# Shaping a nanobody interface on a DUF4251 domain-containing protein

## The target and its site

The target is a DUF4251 domain-containing protein from Flavobacteriales, and the sequence shown may be only one domain of it. DUF marks a domain of unknown function.

Target sequence: MFLTSCFSTRSVIDDNFLVDDSSYSIEGNYSITFYFPQPYGEMYADLEIYFEDNDIKSKVYWFDGEEYILIKINKTELIDNTVFIDLVDQEVGNVEMEVYFVDANSISGFYAGQFRLKGERIK

The binder is a nanobody, a single antibody domain that meets its target mainly through three loops, CDR1 to CDR3. Residues are numbered sequentially along each chain, not by an antibody scheme.

Starting nanobody: QVQLQESGGGVVGPGGSLRLACAFSGRTSSIKIMAWFRQTPGEERDFVAAIKVGSGSTSYGDFVEGRFTITRDNAKNTVNLQMNFLKPEDTADYYCAASTNRVPYPGDLYWGQGTQVTVSS

The site on the target combines two kinds of surface. One is greasy and partly aromatic: Phe34, Trp62, Val92, Tyr111 and Phe115 lie in strands, and Phe36, Pro39 and Tyr40 in loops. The other is acidic, with Glu42 and Asp89 in strands and Asp64, Glu66 and Glu91 in loops. In the starting design, CDR1, CDR2 and two framework phenylalanines gather around target Pro39, while CDR3 reaches towards Glu91 and the aromatic residues.

No measured affinities support what follows: structures and outcomes alike are computed, and whether any of these designs really binds is unknown.

## The Pro39 loop and the acidic patch

The first variant carries Ala50Ile/Ser55Asp/Arg102Val/Tyr105Trp. In the template, Ala50 touches target Pro39, Ser55 meets Gly65, and Tyr105 lies against Val92. Arg102 forms a salt bridge with Glu91 and also contacts Met43 and Asp64. The predicted interface with the target after these edits is plausibly far less stable, so the template stands. The model finds no trustworthy placement, so no new contacts can be read. Losing the positive charge opposite Glu91 may contribute, but the four edits cannot be separated.

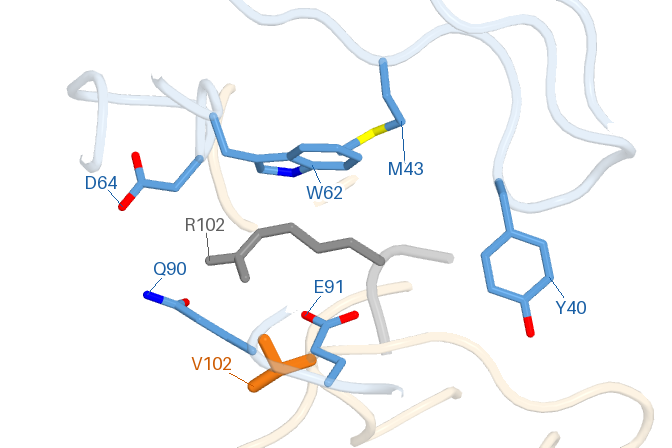
Arg102Val, with the variant laid onto the earlier design's pose: old side chain gray, new one orange, and target residues Tyr40, Met43, Trp62, Asp64, Gln90 and Glu91 blue. Each close-up shows one of several predicted models, with close polar atoms joined by dashes; only those that persist from model to model count as bonds in the text.

The next variant is Ser59Gly, in CDR2, where the serine hydrogen-bonds to target Gln38. For the Ser59Gly variant, the predicted strength of binding persists, about level with the template, which is kept. Gly59 has no steady contact with the target, and Arg102 loses some of its contacts with Met43 and Glu91. The hydrogen bond to Gln38 therefore seems to contribute little.

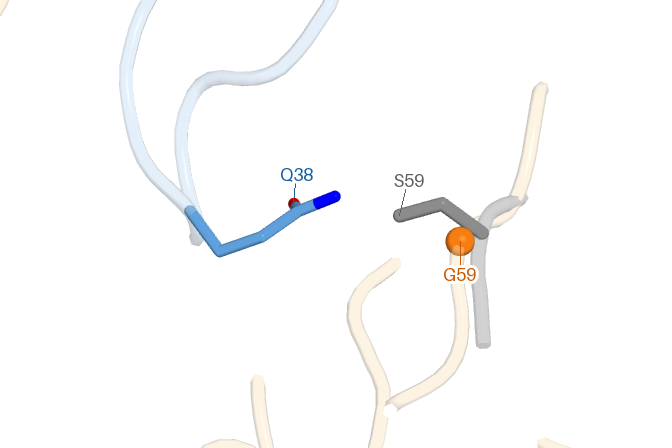
Ser59Gly beside target residue Gln38.

Ile33Phe/Arg102Trp/Pro104Asn/Asp108Trp changes CDR1 and CDR3 together. Ile33 rests on target Pro39 and Tyr40, Arg102 pairs with Glu91, Pro104 sits among Phe36, Pro37, Tyr40 and Phe115, and Asp108 hydrogen-bonds to Tyr40. Put simply, this set is predicted to make the binder stick to the target much less tightly, and the template is unchanged. Again the modelled placement is too uncertain to interpret. Polar Asn104 looks like a poor match for the largely nonpolar surroundings of Pro104, though its share of the loss is unknown.

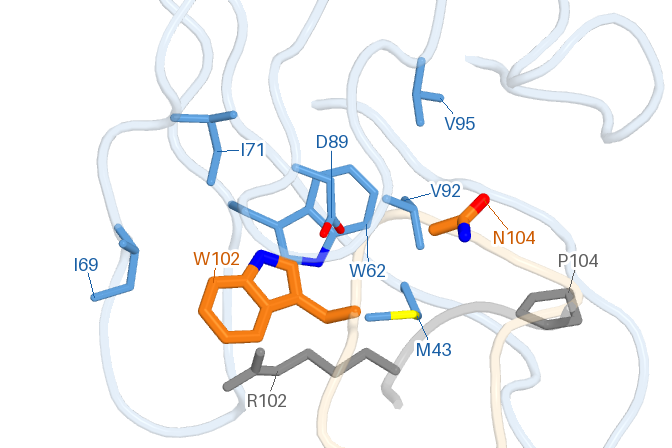
Arg102Trp and Pro104Asn, with target residues Met43, Trp62, Ile69, Ile71, Asp89, Val92 and Val95.

Asn101Arg is a single edit in CDR3, at a residue that lies against target Glu91. If Asn101Arg is applied to the binder, predicted binding will go up, and this variant becomes the new template. Arg101 still lies against Glu91, so the partner is the same. What changes is the charge: a positive side chain now faces an acidic one, which probably suits this patch better than neutral asparagine.

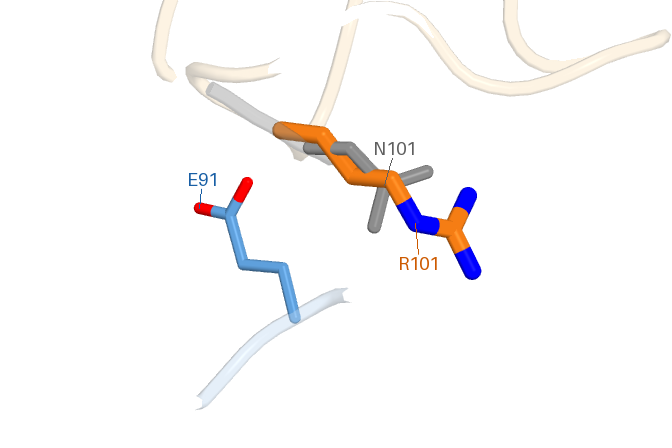
Asn101Arg beside target residue Glu91.

Lys52Glu/Ser55Asn/Arg102Ile/Pro104Trp is built on that template. Lys52 hydrogen-bonds to the backbone of target Tyr40 and Glu42 and touches Met43, while Ser55 meets Gly65. Arg102 now bridges to both Asp89 and Glu91, and Pro104 keeps its place among the aromatic residues. Relative to the running best, this variant probably binds far worse, by prediction, and it is not carried forward. No reliable placement emerges. Glu52 would put a negative charge near acidic Glu42, one plausible cost among four simultaneous edits.

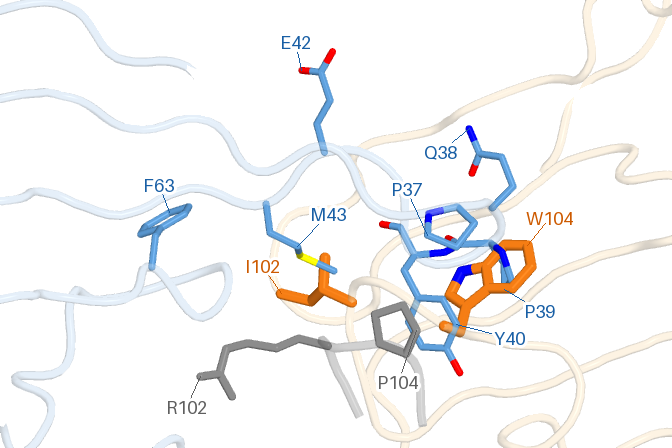
Arg102Ile and Pro104Trp, with the variant laid onto the earlier design's pose and target residues Pro37, Gln38, Pro39, Tyr40, Glu42, Met43 and Phe63.

## The tip of CDR2 and the crown of CDR3

Gly54Asn/Arg102His pairs an edit at the tip of CDR2 with one in CDR3. Gly54 only grazes target Asp64, Gly65 and Glu66, whereas Arg102 holds Asp89 and Glu91 through salt bridges. If you make both edits in this binder, predicted binding to the target goes up, and the pair enters the template. Asn54 hydrogen-bonds to the backbone of Asp64 and rests on Gly65 and Glu66. His102 gives up the salt bridges but keeps hydrogen bonds to Glu91. The new polar contacts at position 54 may help, but the gain cannot be divided between the edits.

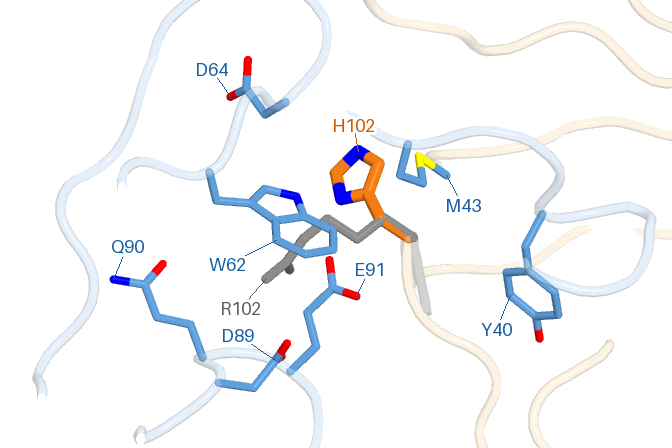
Arg102His, with target residues Tyr40, Met43, Trp62, Asp64, Asp89, Gln90 and Glu91.

Val103Gly acts at the crown of CDR3, where the valine sits against target Phe36, Trp62 and Val92 and its backbone hydrogen-bonds to Glu91. The predicted interface with the target after Val103Gly is plausibly less stable, and the template stays. Gly103 keeps the backbone hydrogen bond but loses all three nonpolar contacts. Ala35 also loses Pro39, and Lys52 loses Met43. In this pose, the missing nonpolar side chain is the likely cost.

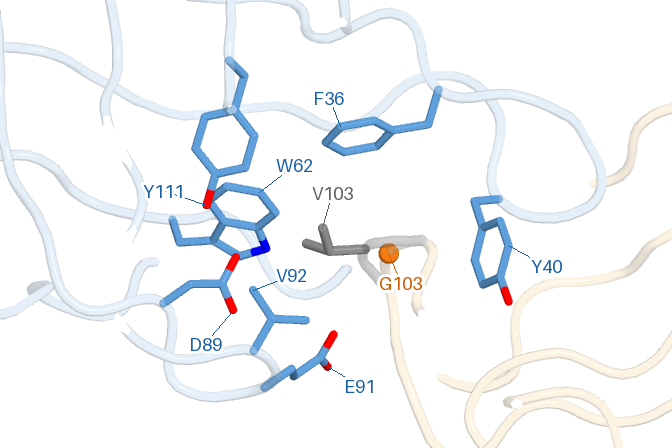
Val103Gly, with target residues Phe36, Tyr40, Trp62, Asp89, Glu91, Val92 and Tyr111.

His102Arg/Asp108Asn restores arginine at 102 and makes 108 neutral. His102 contacts target Met43 and Glu91, and Asp108 hydrogen-bonds to Tyr40. For this variant, the predicted strength of binding shrinks, and the template is retained. Arg102 forms a salt bridge with Glu91 but leaves Met43, Asn108 keeps its bond to Tyr40, and Asn54 loses Glu66. These modest shifts do not clearly explain the drop.

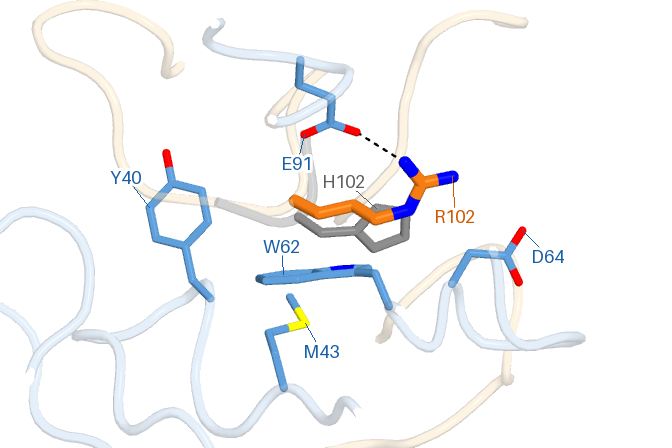
His102Arg, with target residues Tyr40, Met43, Trp62, Asp64 and Glu91.

His102Gly/Pro104Tyr removes one side chain and enlarges another. His102 engages target Met43 and Glu91; Pro104 sits among Phe36, Pro37, Tyr40 and Phe115. Put simply, the pair is predicted to make this binder stick to the target much less tightly, so neither edit is kept. Tyr104 does find Phe36, Tyr40, Tyr111 and Phe115, and Lys32 gains a salt bridge with Asp64. Meanwhile Gly102 only skims the surface, and Arg101 and Val103 lose hydrogen bonds to Glu91. That weaker hold on Glu91 may matter, but the contacts alone do not account for so large a loss.

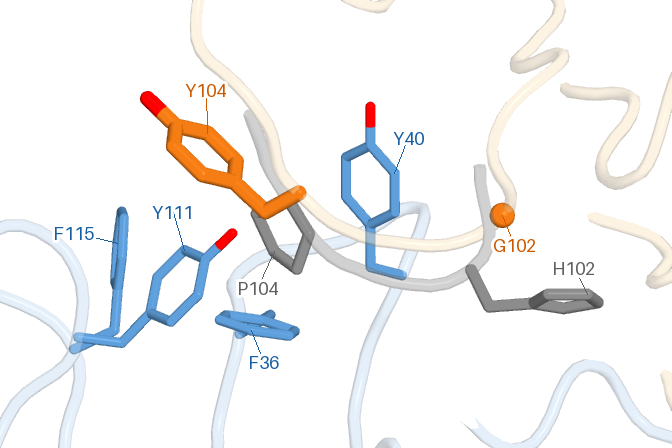
Pro104Tyr and His102Gly, with the old binder laid onto the new pose and target residues Phe36, Tyr40, Tyr111 and Phe115.

Val103Ile returns to the valine that meets target Phe36, Trp62 and Val92 and hydrogen-bonds through its backbone to Glu91. If Val103Ile is applied to the binder, predicted binding will go down, and valine remains in the template. Ile103 keeps the nonpolar contacts but loses the backbone hydrogen bond. The slightly larger side chain may fit less comfortably here.

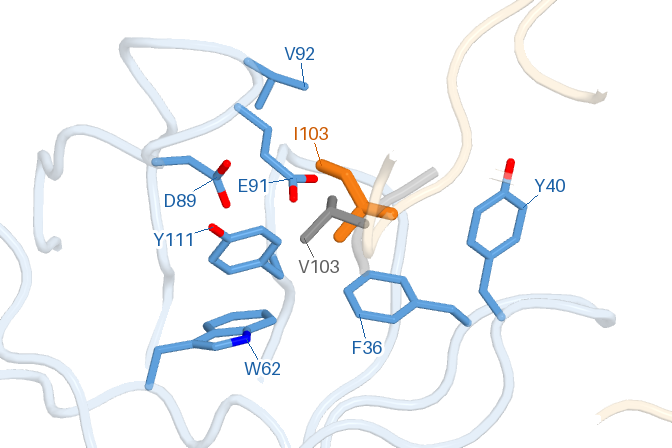
Val103Ile, with target residues Phe36, Tyr40, Trp62, Asp89, Glu91, Val92 and Tyr111.

## From CDR1 across to CDR3

Ile33Tyr lies in CDR1, where the isoleucine rests on target Pro39 and Tyr40. Relative to the running best, Ile33Tyr probably binds far worse, by prediction, and the template is untouched. Tyr33 keeps Tyr40 but loses Pro39, as does Phe37, and Lys52 loses its hydrogen bonds to the backbone of Tyr40 and Glu42. Arg101 gains a salt bridge with Glu91, evidently without compensating. The larger, more polar side chain probably disturbs the packing around Pro39.

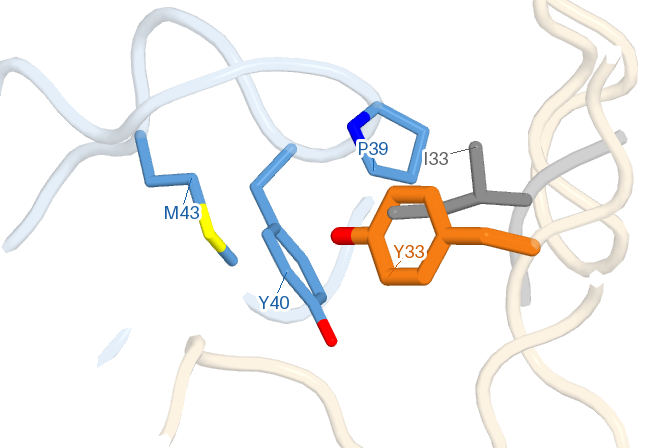
Ile33Tyr, with target residues Pro39, Tyr40 and Met43.

Asn54Tyr changes the CDR2 residue that hydrogen-bonds to the backbone of target Asp64 and rests on Gly65 and Glu66. If you make Asn54Tyr in this binder, predicted binding to the target goes down, and asparagine is kept. Tyr54 lies against Asp64 but loses the hydrogen bond and both neighbouring contacts. A bulky aromatic ring seems a poor substitute for a compact polar group here.

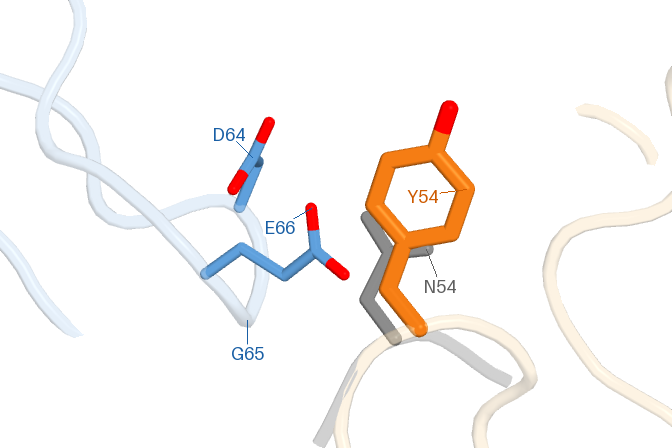
Asn54Tyr, with target residues Asp64, Gly65 and Glu66.

Ala50Leu enlarges the small CDR2 residue that touches target Pro39. The predicted interface with the target after Ala50Leu is plausibly far less stable, and the template keeps alanine. The model gives no dependable placement, so the contacts are silent. Leucine's extra bulk probably crowds the surface at Pro39.

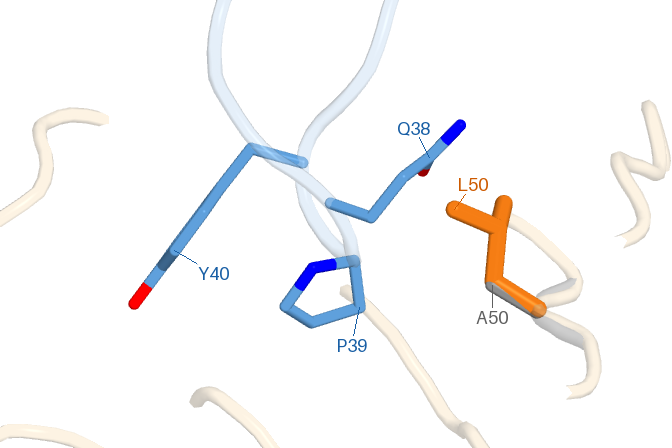
Ala50Leu, with the variant laid onto the earlier design's pose and target residues Gln38, Pro39 and Tyr40.

Asn54Gly/Val103Gly strips two side chains: Asn54, bound to the target's Asp64 backbone, and Val103, set against Phe36, Trp62 and Val92. For this variant, the predicted strength of binding shrinks greatly, and the template persists. Gly54 only brushes Gly65 and Glu66, while the backbone of Gly103 hydrogen-bonds to Trp62. Contacts from Lys52 to Met43, Ser55 to Gly65 and His102 to Glu91 weaken or vanish. The combined loss of polar and nonpolar contacts is a plausible cause.

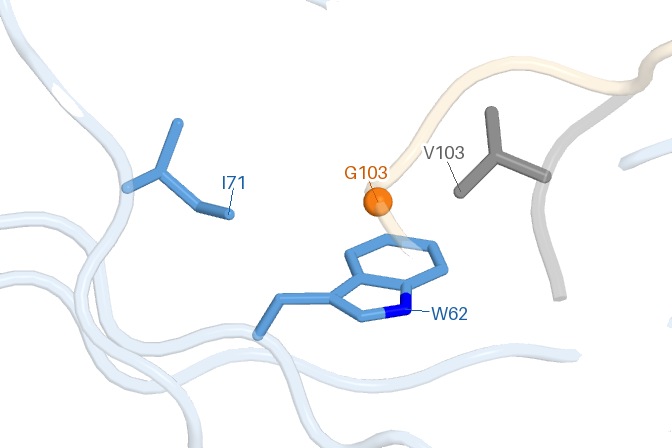
Val103Gly in this variant, with the old binder laid onto the new pose and target residues Trp62 and Ile71.

Lys52Asn replaces the CDR2 lysine that hydrogen-bonds to the backbone of target Tyr40 and Glu42. Put simply, Lys52Asn is predicted to make this binder stick to the target much less tightly, and lysine stays. Asn52 only skims Met43. New contacts from Asn54 to Asp64 and from Val103 to Tyr111 do not make up the difference. Asparagine is shorter and uncharged, so it probably cannot replace lysine's hold.

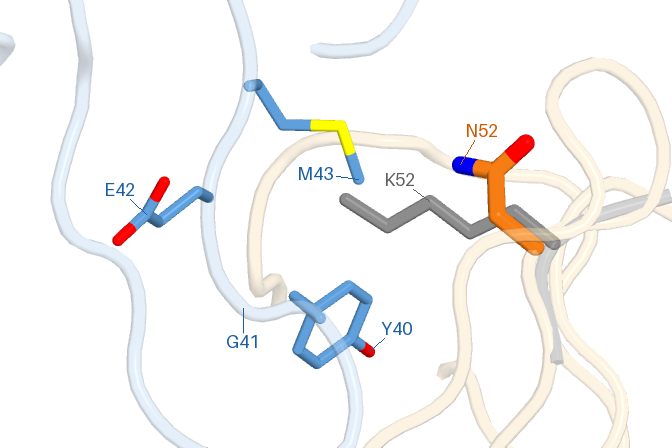
Lys52Asn, with target residues Tyr40, Gly41, Glu42 and Met43.

Arg101His alters the CDR3 arginine that lies against target Glu91 and hydrogen-bonds to its backbone. If Arg101His is applied to the binder, predicted binding will go down, and arginine is retained. His101 keeps the same listed contacts, so they do not explain the result. Histidine's weaker positive charge beside an acidic residue is a likely reason.

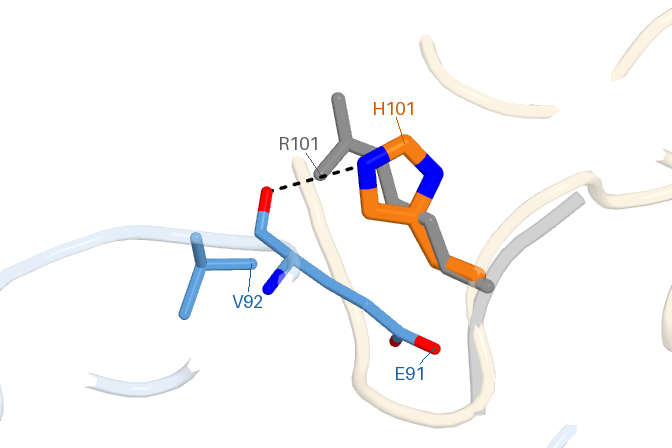
Arg101His, with target residues Glu91 and Val92.

Asn54Gly/His102Arg/Val103Gly/Asp108Asn changes CDR2 and CDR3 together. In the template, Asn54 binds the backbone of target Asp64, His102 holds Glu91, Val103 meets Phe36, Trp62 and Val92, and Asp108 hydrogen-bonds to Tyr40. Relative to the running best, this variant probably binds better, by prediction, and it becomes the new template. The whole pose shifts. Arg102 now hydrogen-bonds to the backbone of Gln90, Lys32 gains salt bridges with Asp64 and Glu66, and Arg101 reaches Tyr40. Positions 54, 103 and 108 touch the target only lightly. The new charge pairing by Lys32 may help offset the lost contacts, but the gain belongs to the set.

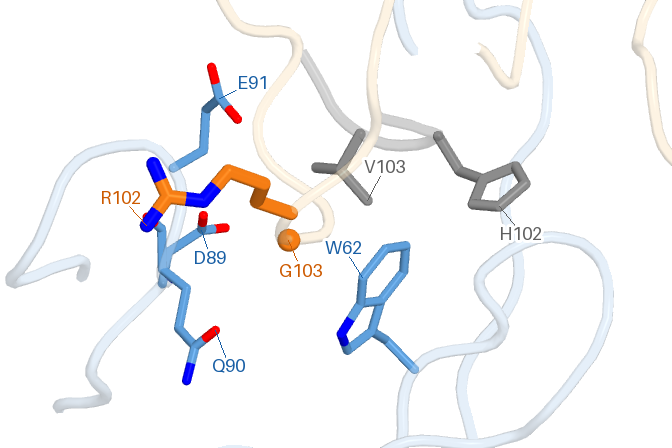
His102Arg and Val103Gly, with the old binder laid onto the new pose and target residues Trp62, Asp89, Gln90 and Glu91.

## The overall best design

That four-edit variant is the overall best, predicted to bind far better than the starting design. Positions 54 and 102 have returned to their original glycine and arginine, so the net changes are Asn101Arg/Val103Gly/Asp108Asn.

Overall best nanobody: QVQLQESGGGVVGPGGSLRLACAFSGRTSSIKIMAWFRQTPGEERDFVAAIKVGSGSTSYGDFVEGRFTITRDNAKNTVNLQMNFLKPEDTADYYCAASTRRGPYPGNLYWGQGTQVTVSS

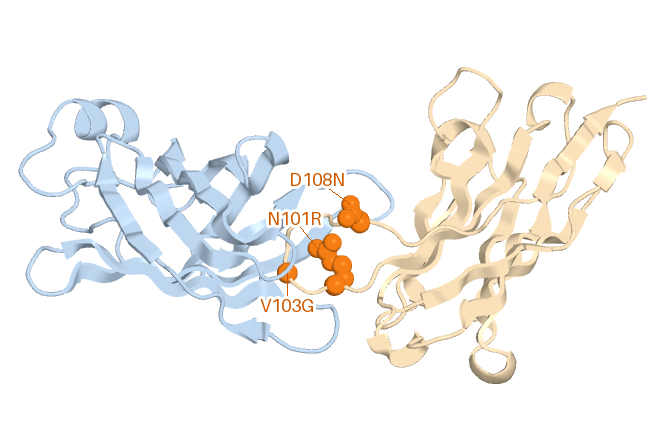
The whole complex, with the target pale blue, the binder pale orange, and the side chains that differ from the start shown as orange spheres.

## What this target wants from a binder

The predictions favor a compact, nonpolar footing around target Pro39. Binder Ile33, Ala35, Phe37, Phe47 and Ala50 supply it, and enlarging position 50 or placing tyrosine at 33 is best avoided. Lys52 should stay, since its side chain holds the backbone of Tyr40 and Glu42; asparagine alone is costly, and glutamate appears only in a much weaker combination.

The acidic patch favors positive charge. Arginine at 101 is preferred to asparagine or histidine, and in the best design Lys32 pairs with Asp64 and Glu66. Position 102 is less certain: arginine and histidine both occur in favored designs, while valine, tryptophan, isoleucine and glycine occur only in poor combinations.

For the greasy surface, the best design uses Pro104 against Phe34, Phe36, Trp62, Ile71 and Tyr111, with Tyr105 and Pro106 alongside. Replacements at 104 fare badly, but always in company, so keeping proline is a cautious choice.

Other positions depend on the pose. Val103 is preferred to glycine or isoleucine in the earlier arrangement, yet glycine belongs to the best design. Position 54 accepts asparagine or glycine in favored designs but not tyrosine, Ser59 tolerates glycine, and the effect of asparagine at 108 is never isolated. The broader lesson is that edits that look unfavorable in one pose can belong to a favorable set in another, so they deserve judging together.